A phenylalanine sits amid a helical face of the target, the cell division protein SepF from Synechococcales. Two glycines lie about a turn beyond it, and an arginine and an aspartate just before it. The starting design, an 87-residue minibinder, covers this face with its third and fourth helices and a terminal loop. The complexes described here are models, and every binding outcome is a prediction drawn from them rather than a measurement.

Target sequence: MRKLYGTGLEVVLVSPRRFQEAQKAVVAVREQKVVVLQAQQMEPDLAQRTIDFVAGGVQAIEGQAERLDATTFLFAPALVQISQLKAQPE

Starting design: MEERRERIERILEEVAEALGMSVSDLVRRLRNNPFLLGVFKYNLVKVLEAESEEERRARADNLIRQMADFQEMVEKGEVPEAFRAIR

Predicted starting complex, target first:
Amino acid sequence: MRKLYGTGLEVVLVSPRRFQEAQKAVVAVREQKVVVLQAQQMEPDLAQRTIDFVAGGVQAIEGQAERLDATTFLFAPALVQISQLKAQPE
Amino acid sequence: MEERRERIERILEEVAEALGMSVSDLVRRLRNNPFLLGVFKYNLVKVLEAESEEERRARADNLIRQMADFQEMVEKGEVPEAFRAIR
Repeated sequence: MRKLYGTGLEVVLVSPRRFQEAQKAVVAVREQKVVVLQAQQMEPDLAQRTIDFVAGGVQAIEGQAERLDATTFLFAPALVQISQLKAQPE
Repeated sequence: MEERRERIERILEEVAEALGMSVSDLVRRLRNNPFLLGVFKYNLVKVLEAESEEERRARADNLIRQMADFQEMVEKGEVPEAFRAIR
């Protein structure tokens, strides 16, 4: 059952251990949530396959994907605005 | 251009072979499943963007493996609604 939130946006953390758990991330984005997928517990090749699988699935539903590091991705619905704030050098 | 098309056709052939089906059947399956098509297209673009033949081969192998992993899920009846073909 889908939860409705007033003006708040839900951010969901997904830390899969198996490839089959990738679908949770896609479902969450379909439900208009922002997902942080953390695949650092997976072997590197499996992590890459899982992340790429989710990214493709999210793209198919017109979502967004941003890589945060080698095993961490941010996925969001199309209407969520993602911005990177520039740090000033000291 | 023509090299890009030839690479795409070769990848389709390799995926179809790994899945035990014809290229025509693979294309039909992709056309009828927007999720699977999205996964395929996203990873195909990564293959085409590779800067070396070694990197391109590795990315192509990753794509082939993903398709095989998905087919295994289908064969075991483990495909969630999010991954099913749309009618």

All edits are to the binder. Each variant is built on and compared with the reference, the best design up to that point.

Gln66Tyr replaces a helix 4 residue that lies against target Arg49 and hydrogen-bonds to its backbone, while Pro80Thr changes a loop contact with target Gln23. The variant shows poorer predicted binding. Tyr66 meets target Phe19, Asp52 and Phe53, and Thr80 hydrogen-bonds to Gln23. These gains may not repay the lost bond to Arg49, though either edit could be responsible.

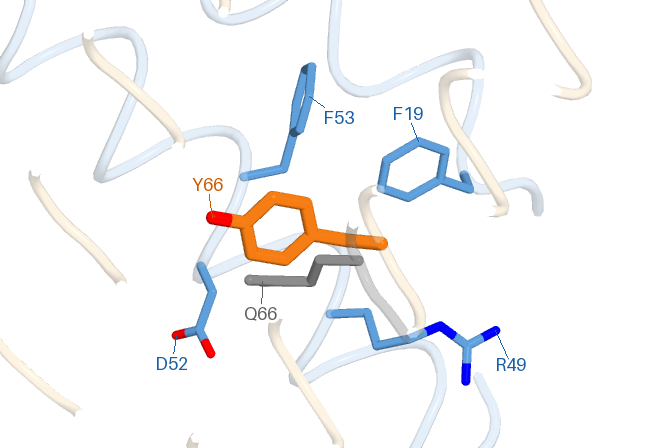
Gln66Tyr beside target Phe19, Arg49, Asp52 and Phe53, with the old side chain gray, the new one orange and target residues blue. In every panel, a dashed line is a polar contact in that particular model; some don't hold up in repeat predictions, and the text doesn't count them.

Phe35Tyr and Val39Lys alter helix 3, where Phe35 touches target Val26, Phe53 and Gly57, and Val39 touches Phe53 and Gly56. Their predicted effect on binding is a reduction. The variant has no reliable placement, perhaps because a hydroxyl and a charge are costly to bury on this nonpolar patch.

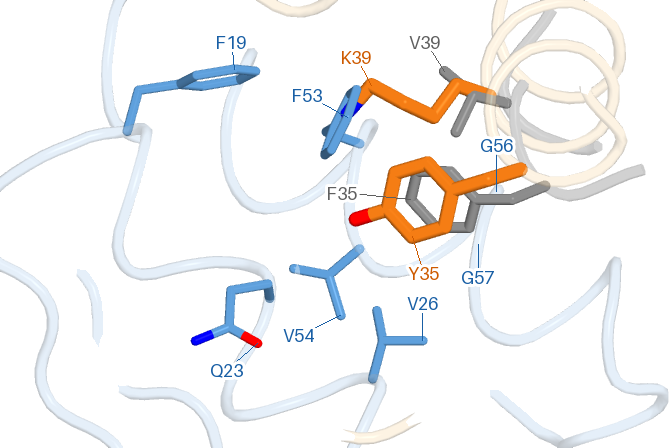
Phe35Tyr and Val39Lys laid onto the earlier pose, near target Val26, Phe53, Gly56 and Gly57.

Pro34Lys changes a helix 3 residue that only grazes target Ala60. Think of it as a neutral edit for predicted binding. The lysine is just as peripheral, which probably explains the tolerance, and it is not kept.

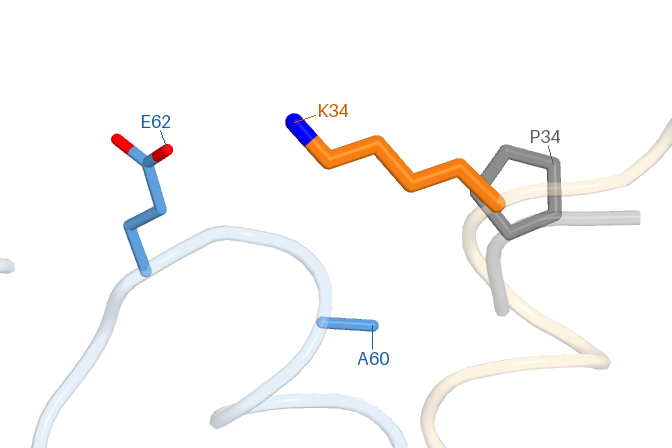
Pro34Lys with target Ala60 and Glu62.

Ser24Gly edits a helix 2 residue with no lasting target contact, and Val39Ala trims the side chain over target Phe53 and Gly56. The variant shows far better predicted binding and becomes the reference, with both edits. Gly24 stays out of contact and Ala39 still touches Phe53, while binder Leu36 and Asn43 now reach target Phe53 and Asp52, respectively. A smaller residue may let helix 3 settle closer, although the pair leaves the credit unassigned.

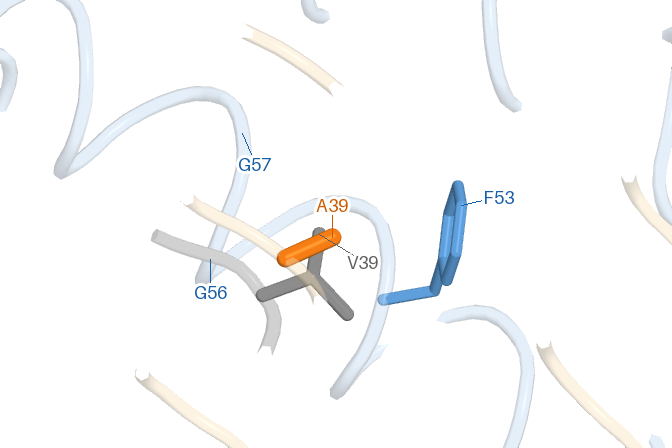
Val39Ala with target Phe53, Gly56 and Gly57.

Gly38Asp adds a side chain where helix 3 skims target Gly56, Gly57 and Ala60, and Ala39Gly removes the methyl touching Phe53. The predicted effect, judged against the reference, is a large reduction in binding. No dependable pose emerges. Aspartate may crowd a close approach, and glycine both sacrifices packing and tends to loosen a helix.

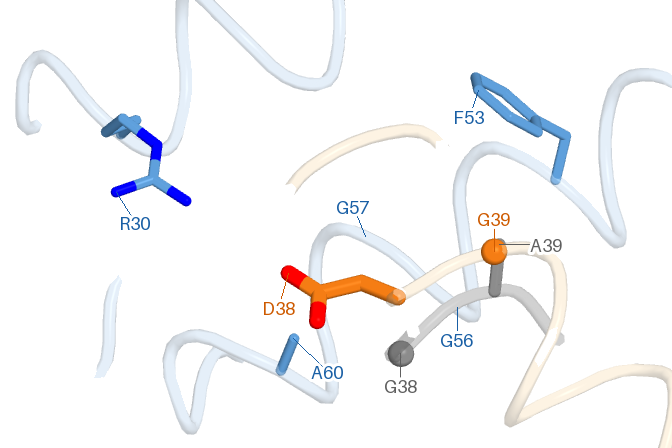
Gly38Asp and Ala39Gly with target Phe53, Gly56, Gly57 and Ala60.

Ile86Glu changes a loop residue that brushes target Arg30 and Ile61. Think of it as neutral for modelled binding. The glutamate finds no regular partner, suggesting that the old contacts contribute little, and the reference stands.

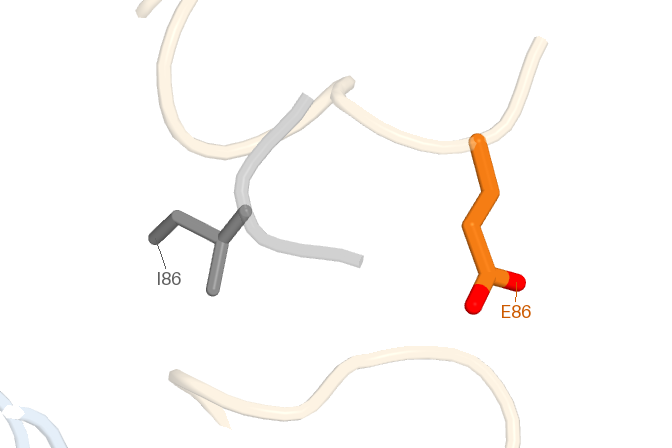
Ile86Glu, with the old binder laid onto the new pose and no target residue close enough to draw.

Ala82Trp and Ile86Tyr put aromatic rings in that loop. Ala82 rests on target Val27 and hydrogen-bonds through its backbone to Arg30, while Ile86 is marginal. The variant shows far poorer predicted binding. Trp82 keeps Val27 but loses the hydrogen bond, Tyr86 makes no lasting contact, and binder Gln66 loses its bond to target Arg49. The added bulk may displace the loop and shift the binder.

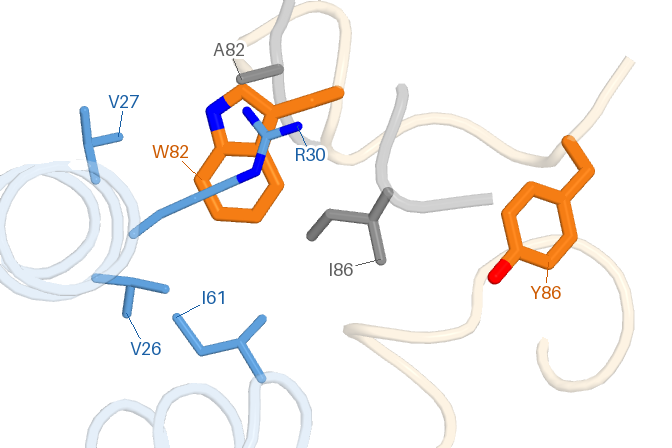
Ala82Trp and Ile86Tyr near target Val27, Arg30 and Ile61, with the old binder laid onto the new pose.

Met73Phe replaces a helix 4 residue spanning target Phe19, Gln20 and Gln23, and Pro80Phe replaces one lightly touching Gln23 and Val27. Their computed effect on binding is a large reduction. Phe73 retains only Gln20, Phe80 meets Gln20 and Gln23, and binder Gln66 again loses its bond to target Arg49. Rigid rings may fit here less well than a flexible methionine and a compact proline.

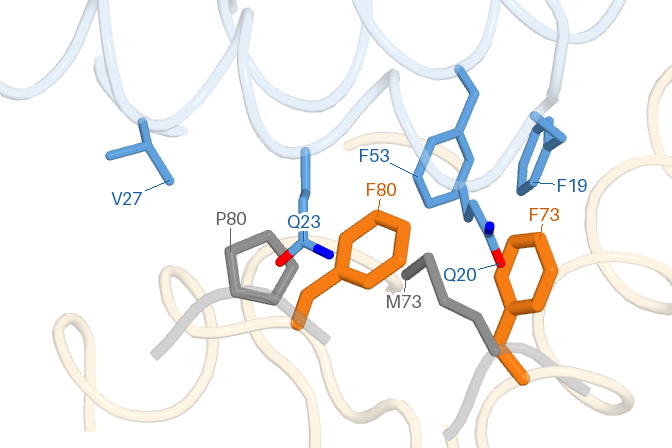
Met73Phe and Pro80Phe with target Phe19, Gln20, Gln23 and Val27.

Lys46Tyr removes a helix 3 salt bridge to target Asp52, and Gln66Trp replaces the amide that bonds to Arg49 and lies against Phe53. Think of the pair as a major downgrade to predicted binding. The model cannot place this variant with confidence, plausibly because two polar anchors give way to bulky rings.

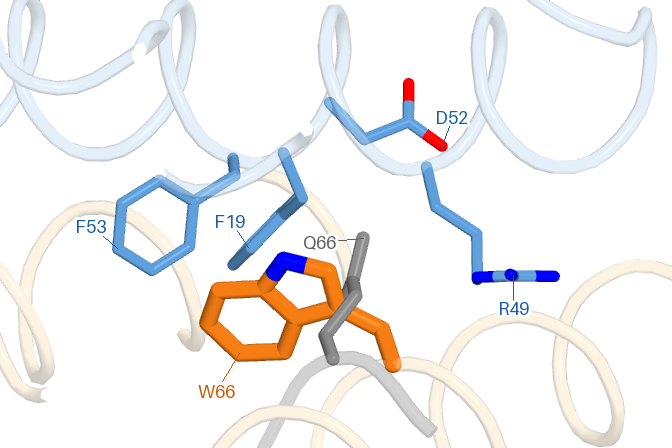
Gln66Trp with target Phe19, Arg49, Asp52 and Phe53.

Phe35Ile shrinks the residue on target Val26, Phe53 and Gly57, while Ala39Val enlarges its neighbor on Phe53. The variant shows essentially unchanged predicted binding and is not kept. Ile35 trades Phe53 for target Ile61, and Val39 adds Gly56. Both remain nonpolar, and their size changes may offset each other.

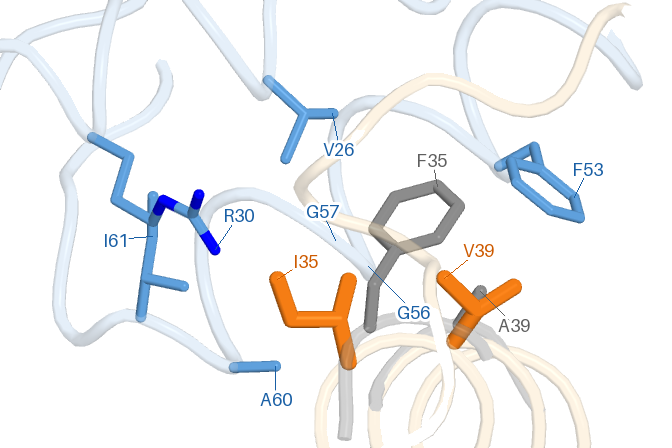
Phe35Ile and Ala39Val with target Val26, Phe53, Gly56, Gly57 and Ile61.

Asn43His changes a helix 3 residue that hydrogen-bonds to the backbone of target Asp52, and Phe83Leu changes a loop residue covering Gln23, Val26 and Val27. The predicted effect on binding is a large reduction. The pose becomes uncertain. Histidine may be unable to reproduce the asparagine's bond, but this pair cannot separate the two edits.

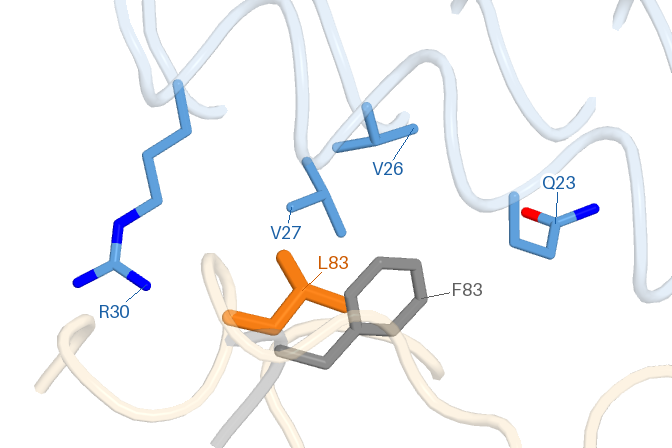
Phe83Leu laid onto the earlier pose, near target Gln23, Val26, Val27 and Arg30.

Ala39Ser adds a hydroxyl to the side chain on target Phe53. Think of it as neutral for predicted binding. Ser39 hydrogen-bonds to the Phe53 backbone and touches Gly56, while binder Gln66 loses its bond to target Arg49. Serine seems small enough to fit but brings no net gain, so alanine stays.

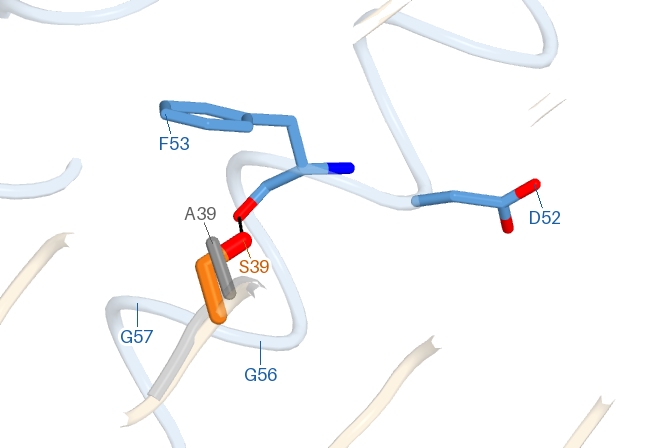
Ala39Ser with target Asp52, Phe53, Gly56 and Gly57.

Phe70Met replaces the helix 4 ring that meets target Phe53. The variant shows far poorer predicted binding. Methionine still reaches Phe53, but binder Leu36 loses it, and binder Tyr42 loses target Gln59. This lone edit suggests that the ring both packs well against another aromatic and supports the seating of helix 3.

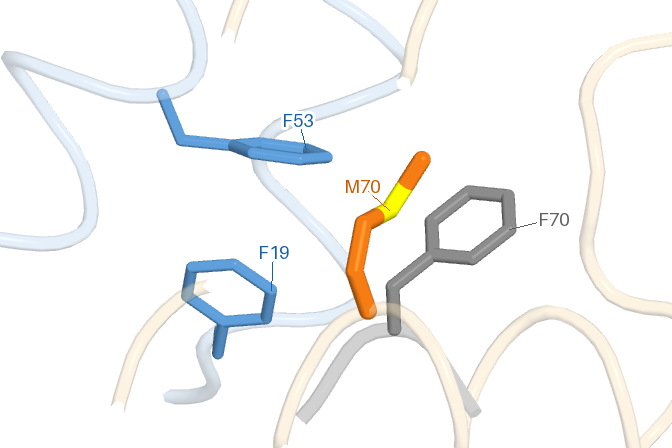
Phe70Met with target Phe19 and Phe53.

Asn62Tyr enlarges a helix 4 residue lying against target Arg49, and Glu78Pro removes a loop hydrogen bond to Gln20. Their modelled effect on binding is a large reduction. With no trustworthy pose, crowding near Arg49 and a constrained loop that lacks its bond are both possible causes.

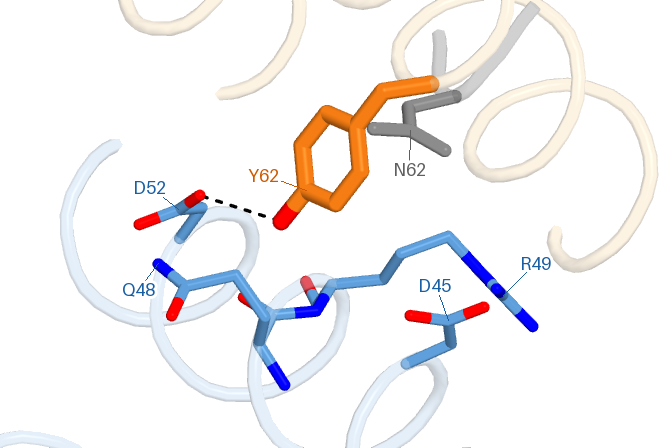
Asn62Tyr with target Asp45, Gln48, Arg49 and Asp52.

Asp69Glu lengthens the helix 4 acid that touches target Phe19 and forms a salt bridge with Arg49. Think of it as an upgrade to predicted binding, carried into the new reference. The partners are unchanged, so contacts alone do not explain the gain. The extra methylene may ease the bridge's geometry, and glutamate generally suits helices better.

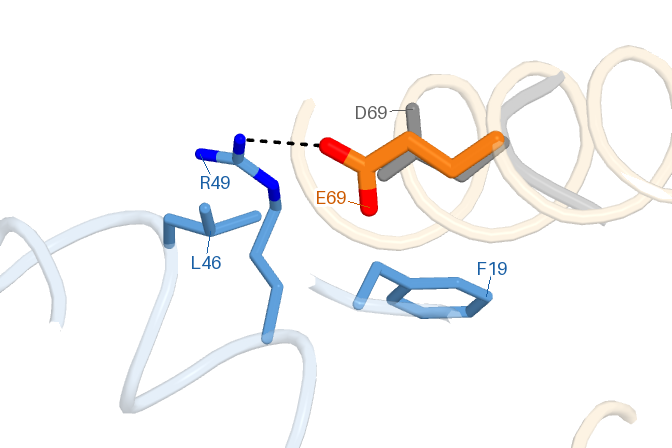
Asp69Glu with target Phe19, Leu46 and Arg49.

Phe35Tyr adds a hydroxyl to a ring that in this reference touches target Val26, Arg30 and Ile61. Glu78Ser shortens an acid that bridges to target Arg18 and hydrogen-bonds to Gln20. The variant shows far poorer predicted binding. Tyr35 keeps the same neighbors, whereas Ser78 loses both partners. The missing polar contacts are a likely cost, though the hydroxyl may contribute.

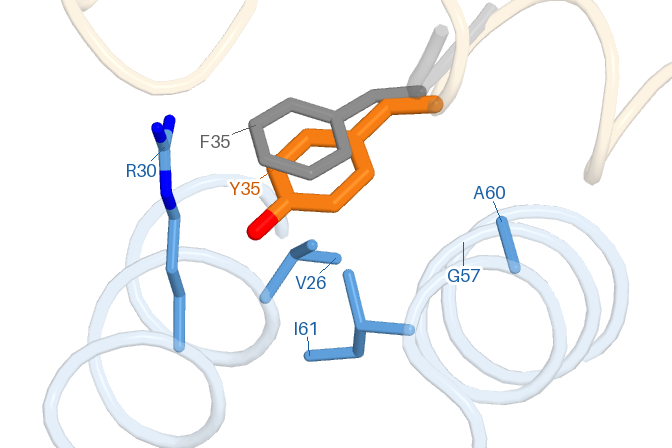
Phe35Tyr with target Val26, Arg30, Gly57 and Ile61.

Pro34Lys and Phe83Leu return together, with Pro34 grazing target Ala60 and Phe83 now touching only Val26. The predicted effect on binding is an improvement, and both edits enter the reference. Lys34 remains marginal, while Leu83 reaches target Gln23, Val26 and Val27. Since Pro34Lys alone was neutral earlier, a better leucine fit is the likelier source, though it is not isolated. The result also casts suspicion on Asn43His in the earlier pairing.

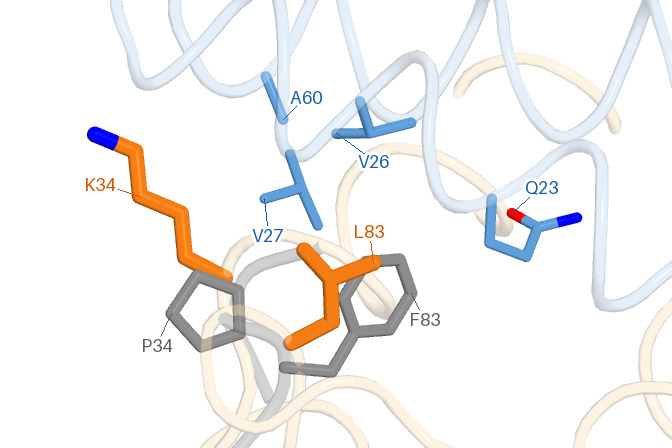
Phe83Leu and Pro34Lys with target Gln23, Val26, Val27 and Ala60.

Ala39Val, this time alone, enlarges the side chain on target Phe53. Think of it as a downgrade to predicted binding. Valine adds Gly56, but binder Leu36, Tyr42 and Pro80 lose target Phe53, Gln59 and Val27, respectively. The branched side chain probably props helix 3 away, a cost that the smaller Ile35 may have relieved earlier.

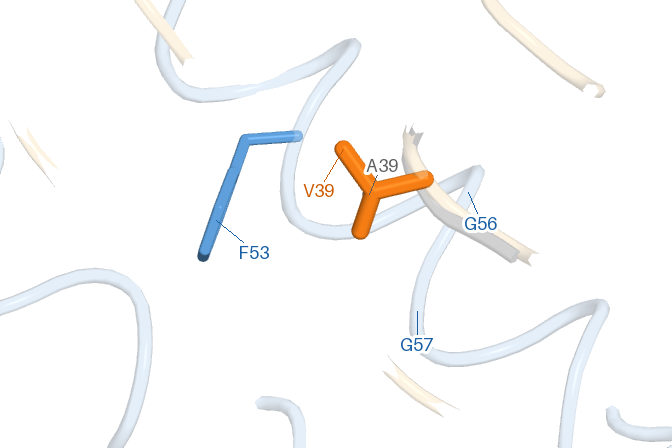
Ala39Val with target Phe53, Gly56 and Gly57.

Arg65Glu reverses a helix 4 charge lying against the like-charged target Arg49. The variant shows about the same predicted binding and is not kept. Glu65 touches Arg49 without forming a salt bridge, perhaps because binder Glu69 already supplies one.

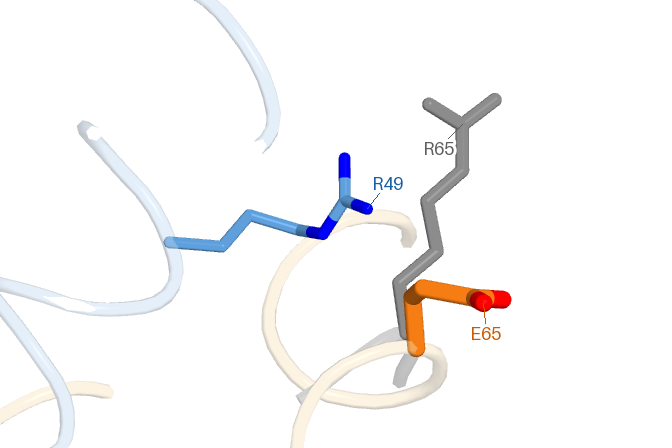
Arg65Glu with target Arg49.

The best design carries Ser24Gly, Pro34Lys, Val39Ala, Asp69Glu and Phe83Leu. Its predicted binding is far better than the starting design's, and its interface is modelled with confidence.

Final design: MEERRERIERILEEVAEALGMSVGDLVRRLRNNKFLLGAFKYNLVKVLEAESEEERRARADNLIRQMAEFQEMVEKGEVPEALRAIR

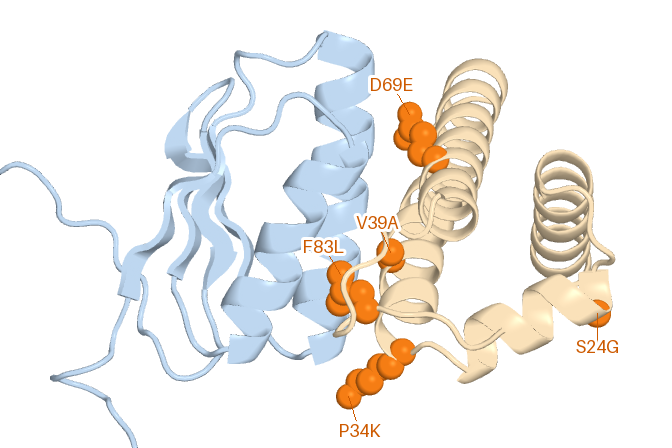
The whole final complex, with the target pale blue, the binder pale orange and side chains that differ from the start as orange spheres.

The predictions favor a close, nonpolar enclosure of target Phe53, built from binder Phe35, Leu36, Ala39 and Phe70. Position 70 does better with its ring than with methionine. Position 39 prefers alanine or serine, which probably lets helix 3 lie close to the target's glycines, with Tyr42 covering Gly56 and Gln59.

Around that center, the models favor Asn43 and Lys46 on target Asp52, and Gln66 and Glu69 on target Arg49. Met73 spans target Phe19, Gln20 and Gln23, while compact Pro80, Ala82 and Leu83 cover the patch around target Val27. An acid at binder position 78 also appears worth retaining. Most of these preferences rest on paired edits, so they are less certain than those at 39, 69 and 70.

The predictions argue against added bulk or charge at binder positions 38 and 39, aromatic replacements for the polar anchors, and large rings at 73, 80 and 82. Positions 34, 65 and 86 tolerate the charge changes tried, with no predicted gain from those edits alone.